The target was a DNA-binding transcriptional regulator of the MarR family, from Burkholderiaceae. Its site was a mostly helical surface, formed largely by the C-terminal part of the chain, that mixed exposed hydrophobic side chains with polar and acidic ones.

Target sequence: MPVTTTESSPALNGARPHGASADVDFSLVRNVESRLVRARAALLRELNQAFSGLDLSANEATVLMAIGESVADTPTGLSEVLGVDSGFMSRLLGRLEKRLLLQRSRGVEDRRVVRVALTEVGASMYTRLEQMTPSLLSGRFARLSLAELVELHGLLGKLIGE

Starting minibinder, 85 residues: MFDFKAYDREAERRFKKAVKEGDEEKALELAEEALETAERVEEEEKKRDEENGEKYSKGFKMALGFRRLARMFAEVVKIVVEREQ

Predicted starting complex, target first:
């Protein structure tokens, strides 16, 4: 009996036509994609609930954190981080700017580039978000063993091209 | 300026080695060490900004982001290690 439980060599499950390996590969890729979407949705739901007391959506909080963590400082970079279109991002940034949480300016080197930065009020809000986020994420990611978490981190990095 | 990429690469290597060897207490120790380093670097960049009359310089923003990620990582590692005991 294969100890790898090469039941992953699923000859044991019965009826498979030739071409099953191609069908399995295609189905697996779709299943992984589906799970990535559902995992993100679950995290967003939890974050929306947690941040509602600050009058922030999860997307708004993510933008503030991305700016504060220096992950992105342009509308295009932020759109890539959130996986949203430019129109959605423009409206989101407009709401945050109206609340004085961030401000937009043109780049010094290239005035066609718009940069976003936190205001002092935005930096204070970021500090509150930073204090809340470890607890929010710990519960969900603690479902993984330490080895599983390390493996997932590496696999996601490969997937996004890091 | 602190070389975040070089530090992160070496810290990750040591952490992954400890996990592969099943040494969860060492893995936690390494995560906490990385947090302590990140906190020191953030304080140094904050002081440099104050000396330069600057606010939220690029160096400070990078240090702040690095420290916040290190804190989140260390907290998750601690929860996982303590749960398995």
């Amino acid at each position: 009996m294969p100890v790898t439980t090469t039941e992953s060599s699923p000859a044991l499950n019965g009826a498979r036509p030739h071409g099953a390996s191609a069908d399995v590969d295609f189905s697996l890729v779709r299943n992984v994609e589906s799970r990535l979407v559902r995992a993100r949705a679950a995290l967003l739901r939890e974050l929306n609930q947690a941040f509602s007391g600050l009058d922030l959506s999860a997307n708004e909080a993510t933008v503030l954190m991305a700016i504060g963590e220096s992950v992105a400082d342009t509308p295009t970079g932020l759109s890539e981080v959130l996986g949203v279109d430019s129109g959605f991002m423009s409206r989101l940034l407009g709401r945050l700017e109206k609340r004085l949480l961030l401000q937009r300016s043109r780049g010094v080197e290239d005035r066609r580039v718009v940069r976003v930065a936190l205001t002092e009020v935005g930096a204070s809000m970021y500090t509150r978000l930073e204090q809340m986020t470890p607890s929010l994420l710990s519960g969900r990611f603690a479902r993984l063993s330490l080895a599983e978490l390390v493996e997932l981190h590496g696999l996601l990095g490969k997937l996004i091209g890091e | 300026m602190f070389d975040f990429k070089a530090y992160d690469r070496e810290a990750e290597r040591r952490f992954k080695k400890a996990v592969k060897e099943g040494d969860e207490e060492k893995a936690l120790e390494l995560a906490e060490e990385a947090l302590e380093t990140a906190e020191r670097v953030e304080e140094e960049e904050k002081k440099r900004d104050e000396e330069n009359g600057e606010k939220y310089s690029k160096g400070f923003k990078m240090a702040l982001g690095f420290r916040r990620l290190a804190r989140m990582f260390a907290e998750v590692v601690k929860i996982v290690v303590e749960r398995e005991q």

All structures here were predicted, and every effect came from a model's assessment of the interface, with nothing measured.

At the start, the binder's third helix made most of the contacts. Binder L64 and R68 lay against target Y126, while binder R67 and R71 formed salt bridges with target E130. Farther along, binder M72, V76, V77 and V80 covered the target from P134 to L146. From the first helix, binder F15, K16 and V19 met a hydrophobic patch made of target L146, A147 and V150.

Trial 1 substituted R to N at position 71, in the binder's third helix. The arginine had formed a salt bridge with target E130 and a hydrogen bond to that residue's backbone. Predicted binding was weaker, and the starting design remained the running best. The model could not place the variant with confidence, so its contacts were unknown. Asparagine is neutral and much shorter than arginine, and it probably lacked the charge and reach to engage the glutamate.

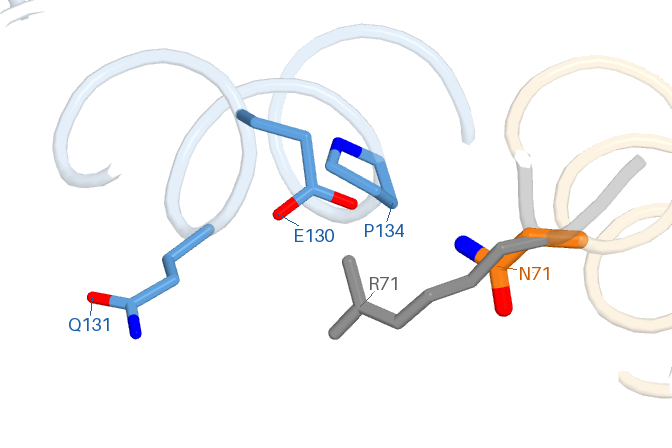
R to N at position 71, with the variant laid onto the earlier pose, showing the old side chain in gray, the new one in orange, and target E130, Q131 and P134 in blue. In every panel, a dashed line is a polar contact in that particular model; the description keeps to bonds found in a majority of the models.

Trial 2 substituted V to I at position 80, near the end of the third helix, where valine had rested against target A142, S145 and L146. Computed binding went up, and the substitution was carried forward. Isoleucine touched the same target residues. It keeps valine's branched, hydrophobic character and adds a carbon, so it may have filled the space a little more fully.

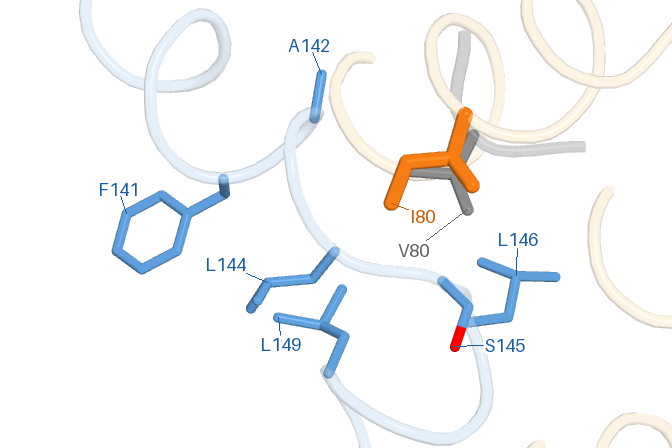
V to I at position 80, with target F141, A142, L144, S145, L146 and L149.

Trial 3 combined E to L at position 24 with A to H at position 74. Binder E24, in the second helix, had leaned on target L146, whereas binder A74, in the third, had no consistent partner on the target. Predicted binding was about the same, and neither substitution was kept. Binder L24 still met target L146 and binder H74 made no lasting contact, while a salt bridge between binder R68 and target E69 disappeared. Leucine might have seemed a natural neighbor for another leucine, but its effect could not be separated from that of the histidine.

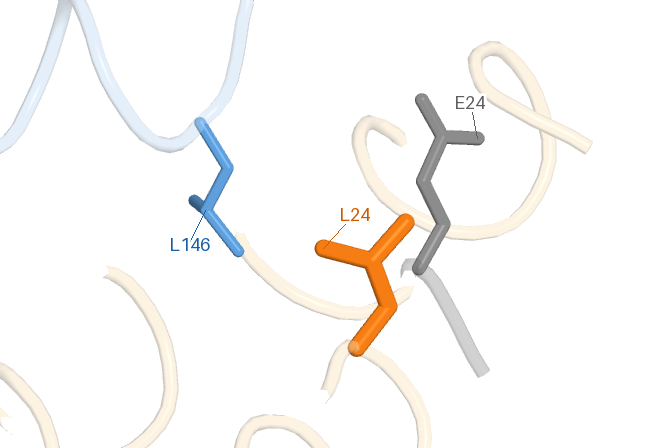
E to L at position 24, beside target L146.

Trial 4 substituted E to P at position 24, this time replacing only the glutamate that lay against target L146. Computed binding hardly moved, so the running best stood. Proline only grazed the target leucine. Together with the previous trial, this suggested that the glutamate's contact contributed little.

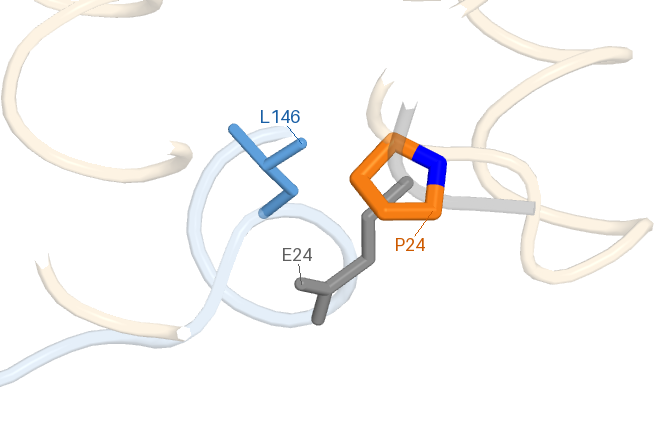
E to P at position 24, beside target L146.

Trial 5 substituted V to L at position 76, a third-helix residue that had sat against target S138. By the model, the variant was about as likely to bind as the running best, and valine was retained. Leucine reached target F141 as well as S138. Binder M72 picked up target T133, but binder I79 lost target A142. The larger side chain seemed to redistribute the packing without improving it overall.

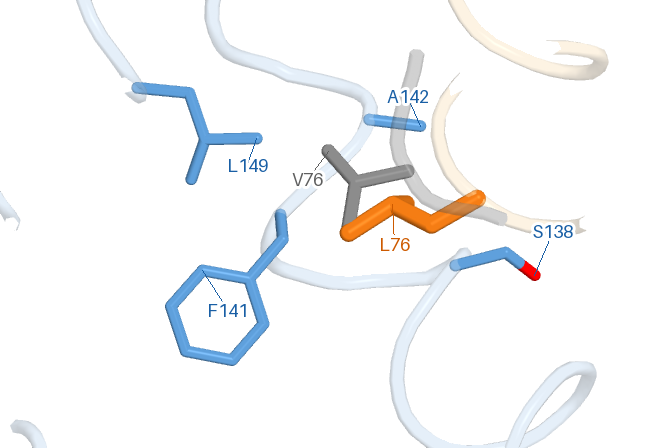
V to L at position 76, with target S138, F141, A142 and L149.

Trial 6 substituted K to F at position 61, early in the third helix, where lysine had only brushed target S70. The substitution was predicted to boost binding and entered the running best. Phenylalanine settled against target L118 and A123. Nearby, Y56 in the binder's loop came into contact with target E120 and A123, and binder L64 regained its starting contact with target Y126. The likely explanation was that a side chain that engaged the target, where lysine scarcely had, helped seat this whole end of the binder.

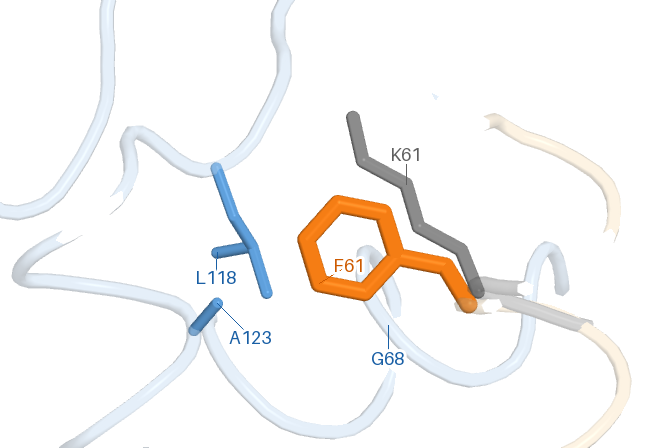
K to F at position 61, with the old binder laid onto the new pose, near target G68, L118 and A123.

Trial 7 substituted Y to E at position 56, in the loop before the third helix. The tyrosine had lain against target E120 and A123. Computed binding went down, and the substitution was dropped. Glutamate found no stable contact, and the binder shifted on the target. Binder F61 left target L118 and A123 for S70, and binder L64 came away from target Y126, although binder R71 gained packing against target E130. Losing the ring probably loosened this end, and a negative charge near target E120 may have added repulsion.

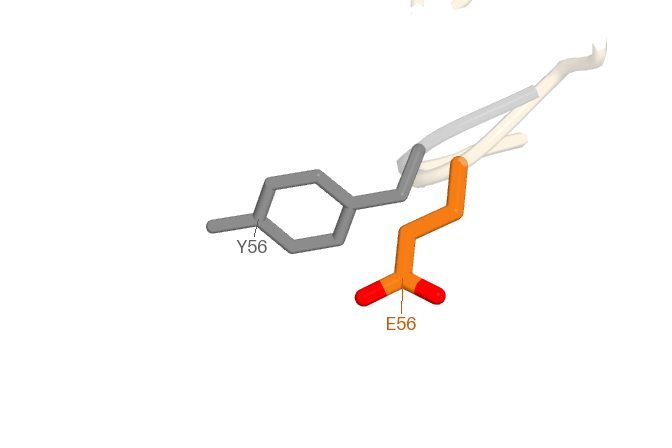
Y to E at position 56, with the old binder laid onto the new pose and no target residue close enough to draw.

Trial 8 substituted L to A at position 64, where the third-helix leucine had pressed against target Y126. This was expected to hurt binding, so leucine stayed. Alanine made only a glancing contact with target G68. The salt bridge from binder R68 to target E69 was lost, as were the contacts of binder V76 with target S138 and F141, while binder M72 and I79 gained target T133 and S138, respectively. A methyl group was probably too small to cover the target tyrosine, with consequences farther along the helix.

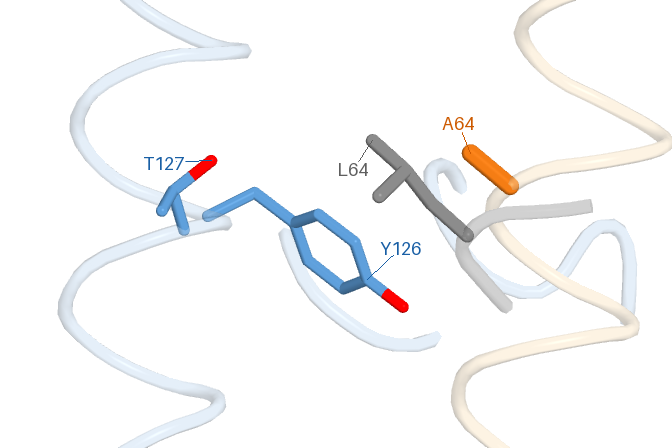
L to A at position 64, with target Y126 and T127.

Trial 9 substituted R to V at position 71, whose arginine was salt-bridged to target E130 in the running best. Predicted binding was far weaker, and the variant was set aside. As with asparagine, no reliable arrangement of the complex emerged. Both a polar and a hydrophobic replacement had now fared worse, which pointed to the long, positively charged side chain as the important feature.

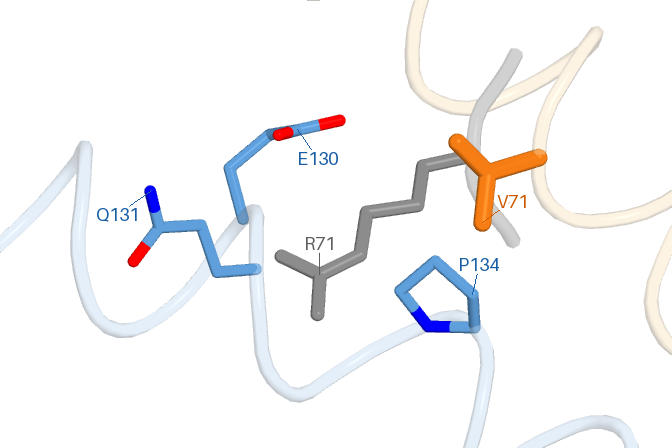
R to V at position 71, with target E130, Q131 and P134.

Trial 10 substituted R to W at position 83, at the tip of the third helix. The arginine had donated hydrogen bonds to the backbone of target A142 and L144. Computed binding fell sharply, and the running best was unchanged. Tryptophan made little more than a passing contact with target A142. Arginine carries its hydrogen-bond donors on a flexible arm well suited to exposed backbone carbonyls, and the bulky, rigid indole presumably could not fit in the same way.

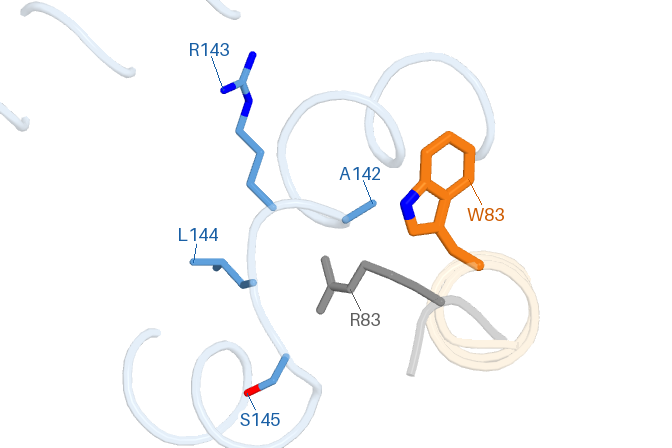
R to W at position 83, with target A142, R143, L144 and S145.

Trial 11 substituted L to H at position 69 of the binder, a third-helix residue that had rested on the target's E69. The variant was more likely to bind, by the model, and became the running best. Histidine scarcely reached the glutamate, so the contacts did not explain the gain. One possibility was that a polar side chain suited the surroundings of an acidic group better than leucine had.

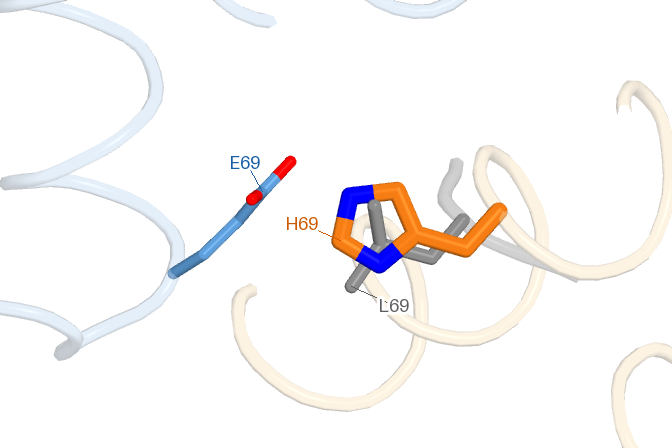
L to H at binder position 69, beside target E69.

Trial 12 substituted R to L at position 68, in the middle of the third helix. The arginine had stretched across target M65, E130, T133 and P134 and formed a salt bridge with target E69. The substitution was predicted to diminish binding and was not kept. Leucine held on to only target E130 and P134, and binder E75 lost touch with target S138. Arginine appeared to serve here both as a long packing surface and as a charge, and leucine replaced only part of the packing.

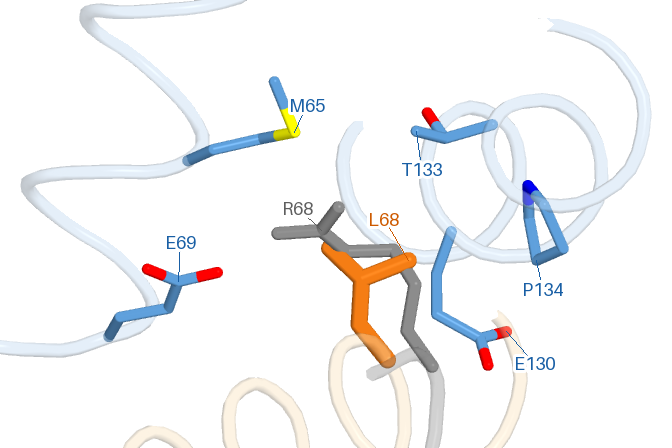
R to L at position 68, with target M65, E69, E130, T133 and P134.

Trial 13 substituted E to Y at position 42, in the second helix, where glutamate had made no persistent contact with the target. Predicted binding was stronger, and tyrosine was carried forward. It had no regular partner on the target either. Elsewhere, binder L64 gained target T127, and binder H69 formed a hydrogen bond with target E69. The effect may have been indirect, through helix packing or the removal of a negative charge, but the contacts did not establish a cause.

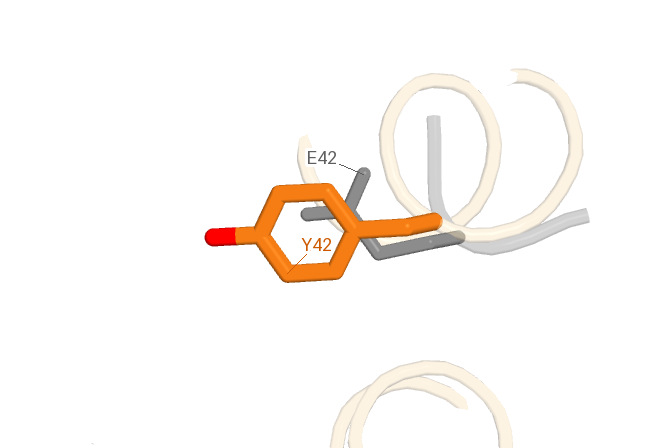
E to Y at position 42, with no target residue close enough to draw.

Trial 14 substituted F to Y at position 4, a first-helix residue with no sustained contact across the interface. Computed binding stayed about level, and phenylalanine was retained. Tyrosine likewise did not engage the target. Binder I79 gained target S138, while the hydrogen bond between binder H69 and target E69 vanished, which suggested that this bond was not decisive by itself.

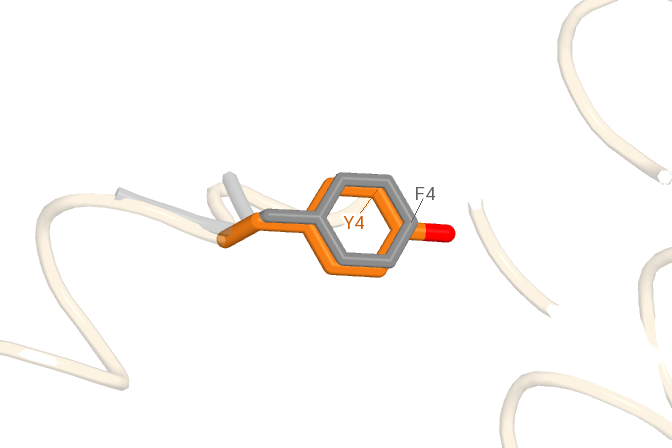
F to Y at position 4, with no target residue near enough to be shown.

Trial 15 paired L to R at position 64 with I to H at position 80. The leucine had touched target Y126, T127 and E130, and the isoleucine target A142, S145 and L146. The model rated the variant less likely to bind, and both substitutions were discarded. Binder R64 lay against target G68 and Y126 and hydrogen-bonded to the backbone of the former. Binder H80 bonded to the backbone of target F141 and L144 while still touching S145 and L146. Meanwhile, binder F61 gained target E69 and S70, binder K55 lost its salt bridge with target E120, and binder Y56 lost target E120 and A123. The new hydrogen bonds apparently did not repay the loss of hydrophobic side chains and loop contacts, though neither substitution could be blamed alone.

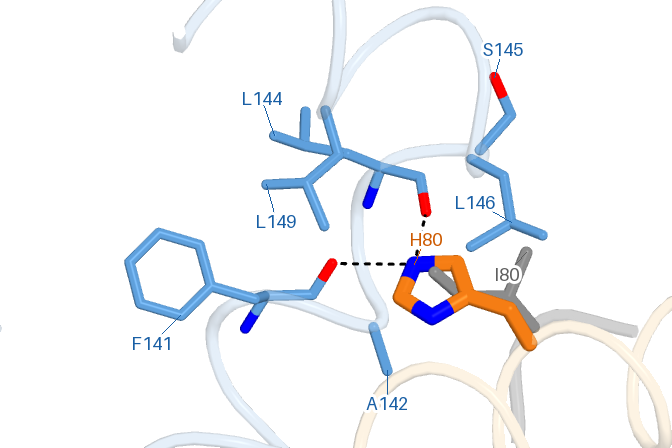
I to H at position 80, with target F141, A142, L144, S145, L146 and L149.

Trial 16 paired F to R at position 61 with I to K at position 79, toward opposite ends of the third helix. The phenylalanine had contacted target G68, L118, A123 and Y126, and the isoleucine target A142. Together the substitutions were expected to help binding, and both joined the running best. Binder R61 hydrogen-bonded to the backbone of target I67 and ran along G68, E69 and S70. Binder K79 kept target A142 and added packing and a hydrogen bond with target S138. Binder Y56 lost target E120, and binder L64 lost target T127 and E130. Long, positive side chains plausibly suited these polar edges of a site bearing several glutamates, but the share due to each was unresolved.

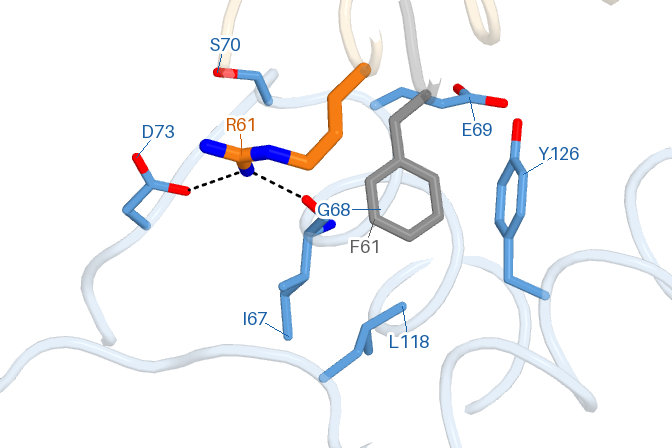
F to R at position 61, with target I67, G68, E69, S70, D73, L118 and Y126.

Trial 17 substituted I to V at position 80, restoring the starting residue where isoleucine had been touching target A142, L144, S145 and L146. Predicted binding was essentially unchanged, and the running best kept isoleucine. Valine retained all of those neighbors except target L144, and binder E24 came away from target L146. The advantage of isoleucine in trial 2 therefore seemed to depend on context, perhaps fading once other parts of the interface had changed.

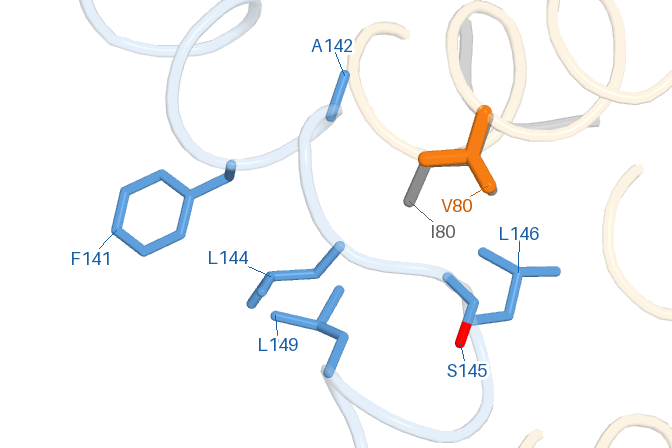
I to V at position 80, with target F141, A142, L144, S145, L146 and L149.

The best design overall was the one from trial 16. Relative to the start, it carried E to Y at position 42, K to R at position 61 (by way of F), L to H at position 69, I to K at position 79 and V to I at position 80. Its predicted binding was far stronger than that of the starting design, and its interface was modelled with confidence.

Final sequence: MFDFKAYDREAERRFKKAVKEGDEEKALELAEEALETAERVYEEEKKRDEENGEKYSKGFRMALGFRRHARMFAEVVKKIVEREQ

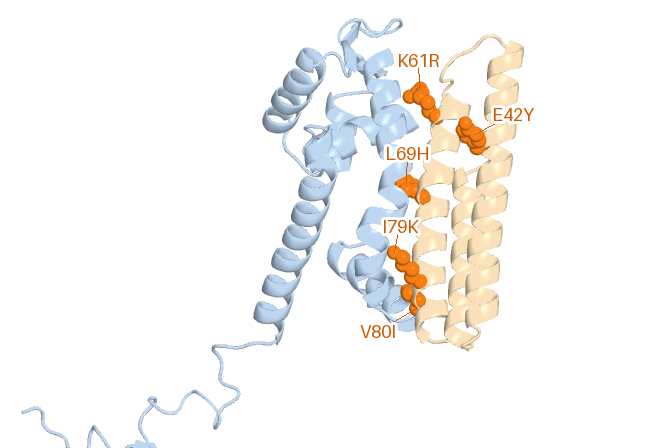
The whole final complex, with the target in pale blue, the binder in pale orange and the side chains that differ from the start as orange spheres.

Against this target, the predictions favored a helix with a positively charged center and hydrophobic residues on either side. Binder R67 and R71 paired with target E130, and binder R68 with target E69. Of these, positions 68 and 71 were varied, and both preferred arginine to the shorter, neutral residues tried. On one side, the model favored leucine at binder position 64 against target Y126, supported by the loop's Y56 against target A123. On the other, it favored isoleucine or valine at binder position 80 against target A142, S145 and L146, and accepted valine or leucine at position 76. Binder F15, K16, V19, M72 and V77 also lined the interface but were never varied.

At the edges, the predictions favored long side chains able to reach the target and donate hydrogen bonds. Binder position 61 did better with phenylalanine than with lysine, and better again with arginine when K79 came with it. Position 83 strongly preferred arginine to tryptophan, although its contacts were not among those of the final complex. Binder H69 and Y42 were also favored, for reasons the contacts left open. By the model, the things to avoid were removing the central positive charges, shrinking position 64 to alanine, placing an acid at position 56 near target E120, putting a bulky aromatic at position 83, and making positions 64 and 80 polar together.